# An antibody Fv against a LytR C-terminal domain, one swap at a time

Our target is a bacterial LytR C-terminal domain-containing protein: MSGFLIRAERKPDVNHAFAIPPVQGRLIVEVLNGTGRQGVARAATRMLRSHGVDVVFLGNADSAEGITRVIVRRGDPERARTVAGVLGAGKIVVLSDTFRRVDVSVILGKDFRPKLGIHP

Our starting binder is an antibody Fv, with a heavy and a light chain: VH: QVQLQQSGPELVKPGASVKISCKASGYTFTKYAMSWVKQRPGEGPEWIGRIYPKSGITSSTGKFKDKATLTADKSSNTAYIHLSSLTSEDSAVYFCARSLNSDTFFYWGQGTTLTVSS VL: DIQMTQSPASLSASVGEAVTITCRLSENILIALAWYQQKQGKSPQLLVYRTSILAEGVPSRFSGSGSGTQFSLKINSLQPEDFGTYYCQHDFDDPLTFGGGTKLEIK

Predicted structure:
């Protein structure tokens, strides 16, 4: 199987860069702002995109959240670890929903600390 | 079945204040944001703001920051919009609307007509 | 603030025709666009969200498309009950805004 011979590109500035599968398995993510503060979803999106994660939707969450959640909608739950690792936050939850057309939903909570200076 | 029931029509004088209610049923009130939308006759909808009932956190368009105050009462599953210093420009239909998927609104109240008449 | 331009402002068409309504935005909103129908004297009703996902109960003759800064709502095989006013709305960032509307009249 040729996949065993593919060397996943690791980012030089991360000790254990996650592997993004070739075009057929791109990790597709939505980012929802549950913090009540502007700009937080944009910051999380920049972090995810800098690590090869395809963010296809940004918006506000349905509810305000204290704790960030990384929700597996379809596919391998291990992919949620990649997302949580990039963000430095997130409780992983499996709530399948293929209708959302994403692999993972990120609902940002107040525990998320982006580089925007949104802090205590 | 999700239902948003608004208070009845209001006729008020310029300079007065009014409080419009939106009573929610058929879902967990604290689980979803509630938005308020203004619509003048012949015009499109205008988003006023949103409240998260659990925390009381609000966000609003800057135009409405000194005009509208959004509150929620968790014990009665009711959201409120308080409009102050009323003028004829505030005459409109006011809707509450619940978020379903981000800020898209599948569930709407029936609307409350506010008439500000001198 | 994200500015929205909806066109046309009004449209007249016959039953059975296809019509297209467009919405342009001042910045890239990815796919964060919804479409609503409003009958006179009624609350708006959600038709499409996330550009192309039909809301529950919406007939398949409605379809949404686009990305980034330009979006369309298409109605195939127009029916008499489709008259009313249509609005686009972005849910990308605060403040949320609606388009100016398209009044659809059936001849």
């Amino acid at each position: 199987m040729s996949g065993f011979l593919i060397r996943a590109e690791r980012k030089p500035d991360v000790n254990h860069a996650f592997a993004i599968p070739p075009v057929q398995g791109r990790l597709i993510v939505e980012v929802l702002n549950g913090t009540g503060r502007q700009g937080v979803a944009r910051a999380a999106t920049r972090m995810l995109r800098s690590h090869g994660v395809d963010v296809v939707f940004l918006g506000n969450a349905d509810s305000a959240e204290g704790i960030t959640r990384v929700i597996v909608r379809r596919g391998d739950p291990e992919r949620a670890r990649t997302v949580a690792g990039v963000l430095g936050a997130g409780k992983i939850v499996v709530l399948s929903d293929t209708f959302r057309r994403v692999d993972v939903s990120v609902i940002l909570g107040k525990d998320f600390r982006p580089k925007l200076g949104i802090h205590p | 079945q999700v239902q948003l029931q608004q208070s009845g029509p209001e006729l008020v004088k310029p300079g007065a204040s009014v409080k419009i209610s939106c009573k929610a049923s058929g879902y967990t009130f604290t689980k979803y944001a509630m938005s308020w939308v203004k619509q003048r006759p012949g015009e499109g909808p205008e988003w006023i703001g949103r409240i998260y009932p659990k925390s009381g956190i609000t966000s609003s368009t800057g135009k409405f920051k000194d005009k509208a105050t959004l509150t929620a009462d968790k014990s009665s599953n009711t959201a409120y919009i308080h409009l102050s210093s009323l003028t004829s420009e505030d005459s409109a239909v006011y809707f509450c609307a619940r978020s379903l998927n981000s800020d898209t609104f599948f569930y709407w109240g029936q609307g409350t007509t506010l008439t500000v008449s001198s | 603030d994200i500015q929205m331009t909806q066109s046309p402002a009004s449209l007249s068409a016959s039953v059975g025709e296809a019509v297209t309504i467009t919405c342009r935005l001042s910045e890239n909103i990815l796919i964060a666009l919804a479409w609503y129908q409003q009958k006179q004297g009624k609350s708006p009703q959600l038709l499409v969200y996330r550009t192309s996902i039909l809301a529950e109960g919406v007939p398949s003759r409605f379809s949404g498309s686009g990305s980034g800064t330009q979006f369309s709502l298409k109605i195939n095989s127009l029916q008499p009950e489709d008259f009313g006013t249509y609005y686009c709305q972005h849910d990308f960032d605060d403040p949320l805004t609606f388009g100016g509307g398209t009044k659809l009249e059936i001849k």

The site centers on a target strand and its flanking loops, from Val56 to Ala64. The light chain gathers around target Phe57 and forms salt bridges with target Arg42 and Glu30, while the heavy chain follows the stretch from target Asn60 to Ala64. I call binder residues heavy or light, and number each chain sequentially, without an antibody scheme. Every structure and outcome here is a computational prediction, and none comes from an assay.

## Around target Phe57 and the Ala61 to Ala64 loop

We begin with light Ala32Leu, and the predicted complex is far looser than with the starting design, our current lead. The alanine, in CDR-L1, rests against target Phe57. With leucine there is no reliable pose to inspect, but I suspect that its branched side chain needs more room than this spot offers.

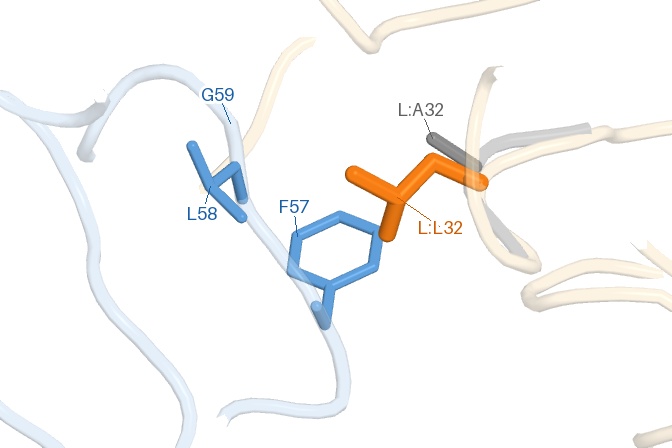
Light Ala32Leu is laid onto the earlier pose beside target Phe57, Leu58 and Gly59, with the old side chain gray, the new one orange and the target blue. Dashes in these pictures mark polar contacts in a single prediction; the description keeps to bonds found in a majority of the models.

The next variant carries heavy Tyr52Asn, and its computed affinity drops sharply against the current lead. This CDR-H2 tyrosine hydrogen-bonds to the backbone of target Ala61 and lies along target Asp62, Ser63 and Ala64. The variant cannot be placed with confidence. Asparagine can also form hydrogen bonds, but it is probably too short to cover the same stretch.

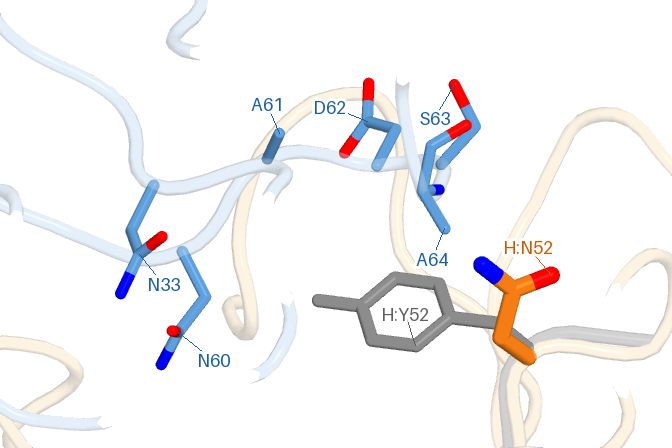
Heavy Tyr52Asn is overlaid on the earlier pose near target Ala61 to Ala64.

Introduced into this binder, light Leu30Asn is a large setback for predicted binding. The CDR-L1 leucine sits against target Val56 and Phe57, both hydrophobic. Asparagine is similar in size but polar, and an amide is costly to bury without a partner. That reading is an inference, since the variant has no dependable pose.

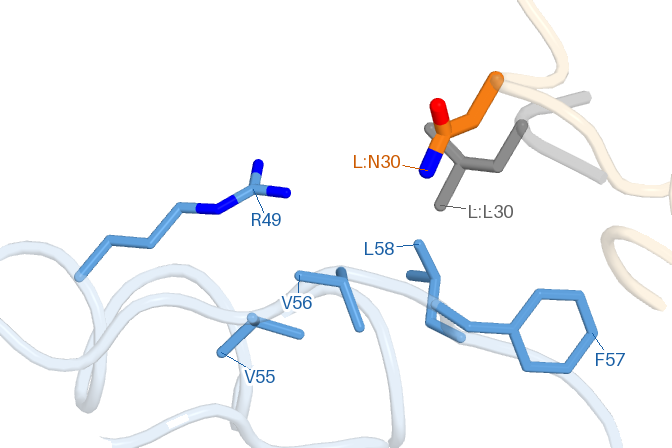
Light Leu30Asn appears with target Arg49 and Val55 to Leu58.

With heavy Tyr52His, the complex is expected to be much looser than with the current lead. Histidine offers a ring and polar atoms, yet no convincing pose emerges. Perhaps the smaller ring cannot reach the backbone of target Ala61 while also lying along the loop.

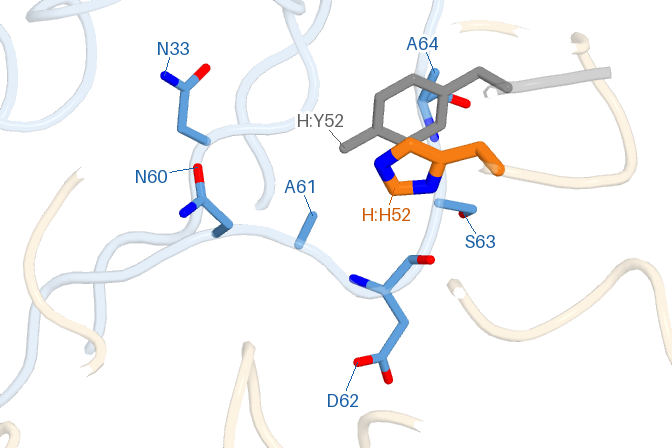
Heavy Tyr52His is shown beside target Asn60 to Ala64.

For heavy Tyr52Phe, modelled affinity falls far below the current lead. This swap removes only the hydroxyl, the group that lets tyrosine's side chain bond to target Ala61. The variant's contacts are uncertain, but the comparison suggests that the ring alone is insufficient.

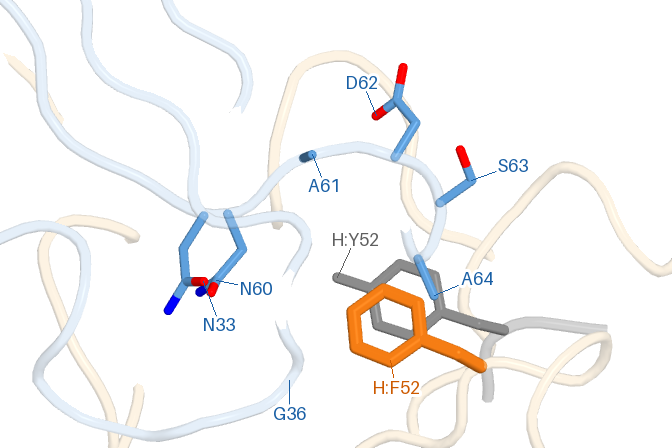
Heavy Tyr52Phe is drawn with target Asn33, Gly36 and Asn60 to Ala64.

Heavy Tyr52Arg is a major setback for computed binding, again without a trustworthy pose. Arginine has length and hydrogen-bond donors, but it is charged and flexible. Taken together, these swaps suggest that the target loop suits a flat, rigid ring with a precisely placed polar tip. The starting design remains our lead.

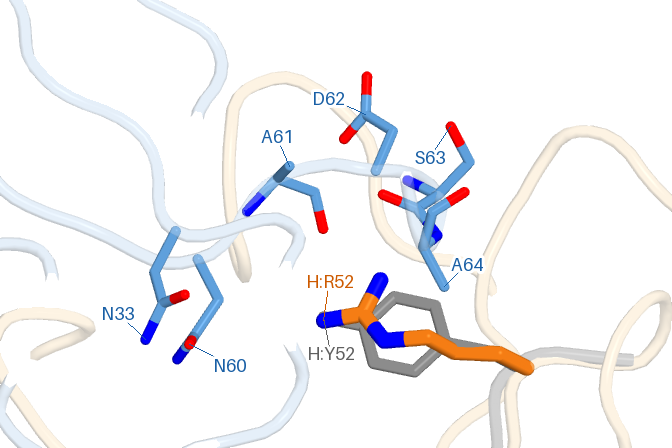
Heavy Tyr52Arg is superimposed on the earlier pose next to target Ala61 to Ala64.

## The heavy chain at target Asp62

The binder bearing heavy Asn101Val is predicted to form a looser complex than the current lead. In CDR-H3, both the asparagine and the valine only graze target Asp62 and Arg100, so the contacts do not explain the loss. A beta-branched residue might alter the loop's preferred shape, though that is speculation.

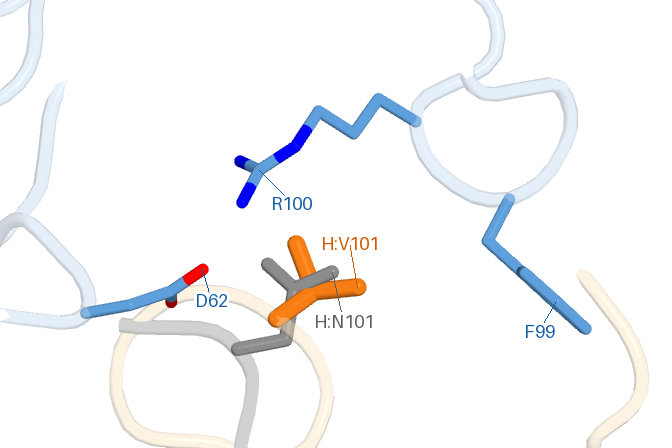
Heavy Asn101Val is shown with target Asp62, Phe99 and Arg100.

In the heavy Tyr32Gln variant, predicted affinity decreases. The CDR-H1 tyrosine presses against target Asp62, whereas glutamine hardly reaches it. A broad ring probably supplies a packing surface that a thin, mobile side chain cannot, and we keep the tyrosine.

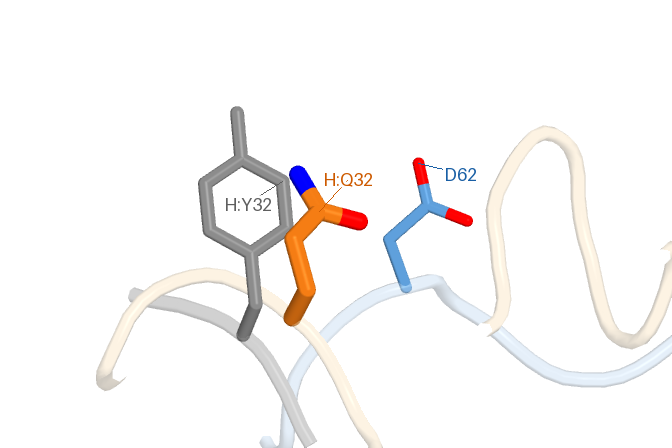
Heavy Tyr32Gln appears beside target Asp62.

## Along the target from Phe57 to Asn60

Now take light Ala32Ser, which is an improvement for predicted binding. Serine keeps the contact with target Phe57 and adds a hydrogen bond to the backbone of target Leu58. Elsewhere, the backbone of heavy Ser102 loses its bond to target Asp62, but the balance is still favorable. The likely reason is that serine brings a hydroxyl to the target strand with very little extra bulk. This variant becomes the current lead.

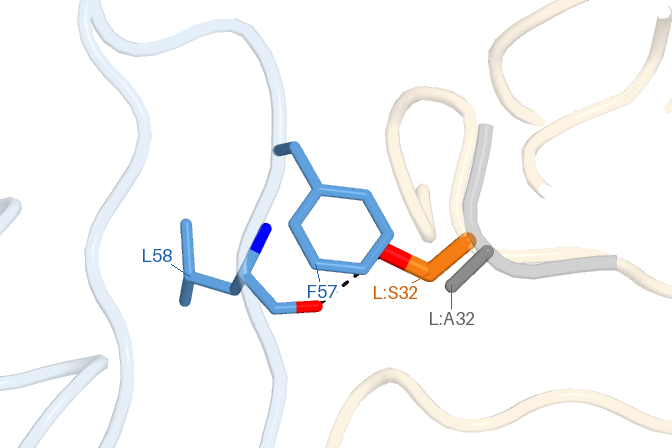
Light Ala32Ser is drawn with target Phe57 and Leu58.

Add heavy Arg50Tyr to that lead, and the modelled complex is far looser. The CDR-H2 arginine leans on target Asn60, with no salt bridge to the target. The tyrosine variant has no well-defined pose, so I can only suggest that a stiff ring fits poorly where a flexible chain lies. The arginine stays.

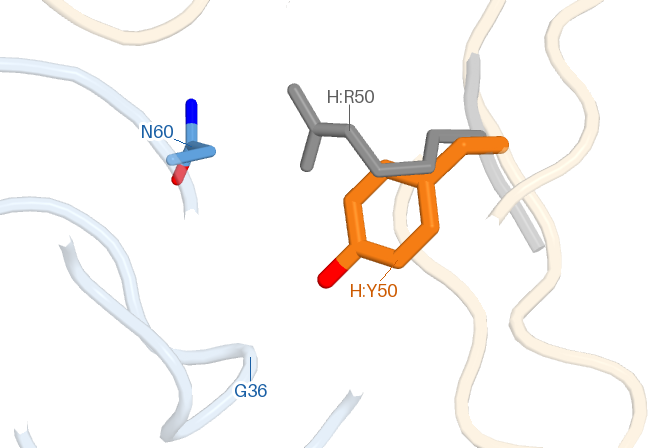
Heavy Arg50Tyr is laid onto the earlier pose near target Gly36 and Asn60.

With light Asp91Tyr, computed affinity rises above the current lead. Both side chains at this CDR-L3 position touch target Phe57, but an aromatic ring is plausibly a better neighbor for phenylalanine than a carboxylate, which prefers water. The backbone bond from heavy Ser102 to target Asp62 also returns and may contribute. We carry light Tyr91 forward together with light Ser32.

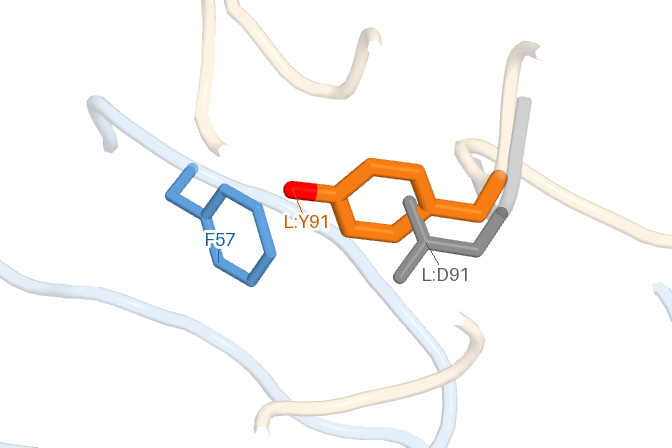
Light Asp91Tyr is shown next to target Phe57.

Introduced into this new lead, light Ser32Tyr is a severe setback for expected binding. It gives up the serine that touches target Phe57 and bonds to target Leu58, and no credible pose results. Leucine and tyrosine both fare badly here while alanine and serine fit, which points to a limit on size.

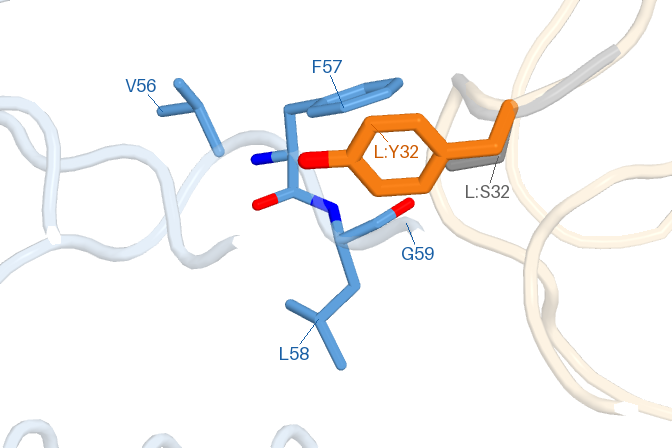
Light Ser32Tyr is overlaid on the earlier pose with target Val56 to Gly59.

## The flanks of the site

The complex with light Pro95Ser is predicted to be much looser than with the current lead. This CDR-L3 proline only brushes target Gln38, and serine brushes both target Gln38 and Asn60. The larger changes are elsewhere. Light Asp94 loses its backbone bond to target Gln38, light Leu30 comes off target Val56, and light Ser32 comes off target Phe57.

New contacts to target Asn60, from heavy Ser102, heavy Asp103 and the backbone of light Tyr91, do not compensate. Proline restricts the backbone, so I infer that it holds the loop in a shape that positions other residues.

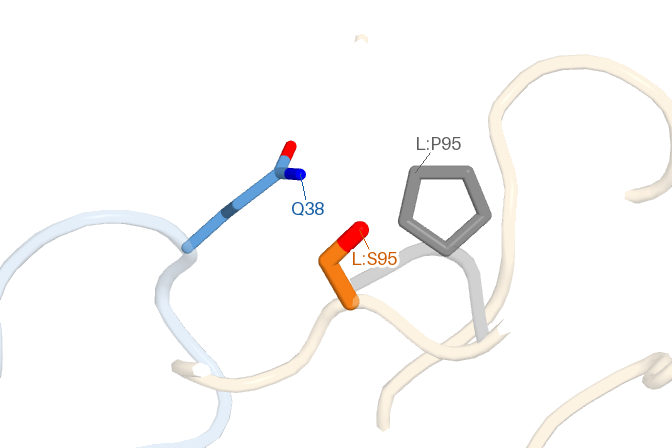
Light Pro95Ser appears with target Gln38.

For the light Leu30Tyr variant, modelled affinity roughly matches the current lead. Tyrosine keeps the contact with target Val56, gives up target Phe57, and picks up target Val55 and Leu58. It seems to trade one hydrophobic surface for another, which the earlier asparagine is poorly equipped to do. With no clear gain, the leucine stays.

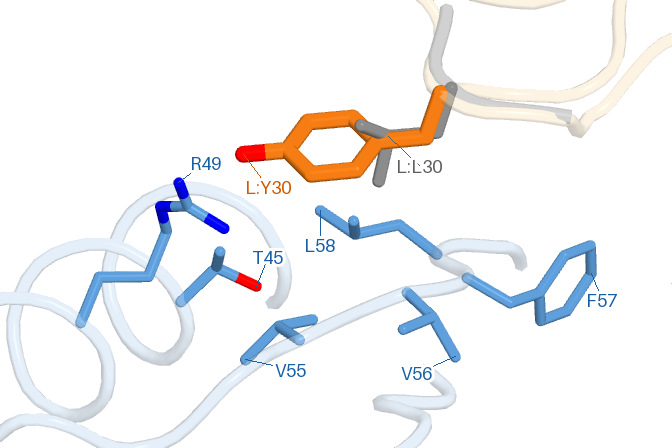
Light Leu30Tyr is drawn with target Thr45, Arg49 and Val55 to Leu58.

Heavy Tyr52Asn, this time alongside light Ser32 and Tyr91, is a setback for predicted binding, though a smaller one than in the starting design. Asparagine touches target Ser63 and Ala64 and bonds to the backbone of the latter, but loses tyrosine's contacts with target Ala61 and Asp62.

Nearby, heavy Ser99 and Ser102 gain hydrogen bonds to target Asp62, and heavy Ser102 meets target Leu32. However, heavy Ser102 and Asp103 both lose their bonds to target Asn60. The interface appears to rearrange around the shorter side chain without recovering what tyrosine provides.

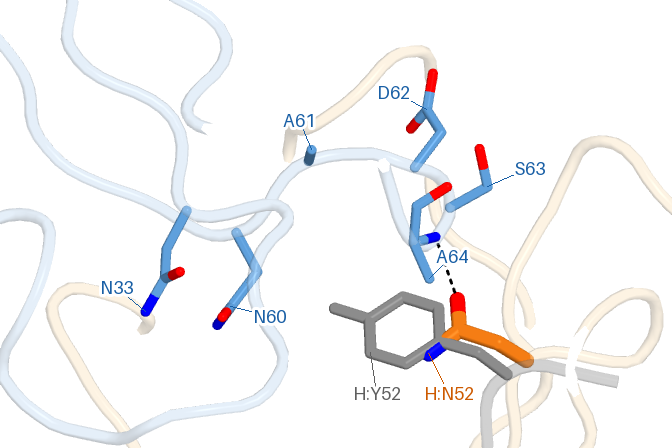
Heavy Tyr52Asn is shown with target Asn33 and Asn60 to Ala64.

## The whole interface

The best design overall carries light Ala32Ser and light Asp91Tyr, and is predicted to bind far better than the start, with a confidently modelled interface. Here is its sequence: VH: QVQLQQSGPELVKPGASVKISCKASGYTFTKYAMSWVKQRPGEGPEWIGRIYPKSGITSSTGKFKDKATLTADKSSNTAYIHLSSLTSEDSAVYFCARSLNSDTFFYWGQGTTLTVSS VL: DIQMTQSPASLSASVGEAVTITCRLSENILISLAWYQQKQGKSPQLLVYRTSILAEGVPSRFSGSGSGTQFSLKINSLQPEDFGTYYCQHYFDDPLTFGGGTKLEIK

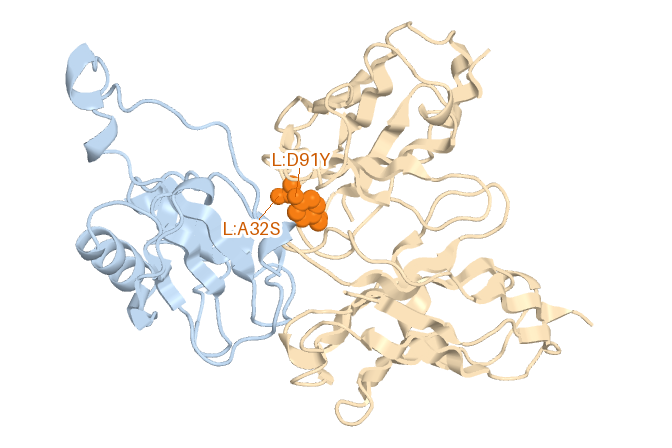
The whole final complex shows the target in pale blue and the binder in pale orange, with light Ser32 and Tyr91 as orange spheres.

So what does this target want? Around target Phe57, the predictions favor a small hydrogen-bonding serine at light 32, an aromatic tyrosine over aspartate at light 91, and a sizeable nonpolar surface at light 30, where leucine or tyrosine serves. Along target Asn60 to Ala64, they favor tyrosines at heavy 52 and heavy 32, and arginine at heavy 50.

The modelled interface also keeps hydrogen bonds from heavy Ala33, Ser102 and Asp103 to that stretch, and salt bridges from light Glu27 and Asp93 to target Arg42 and from light Arg50 to target Glu30, although no swap tests those positions.

The predictions argue against bulk at light 32, a small polar amide at light 30, tyrosine at heavy 50, and even close substitutes for heavy Tyr52. They also favor keeping light Pro95 and heavy Asn101, which seem to matter despite scarcely touching the target.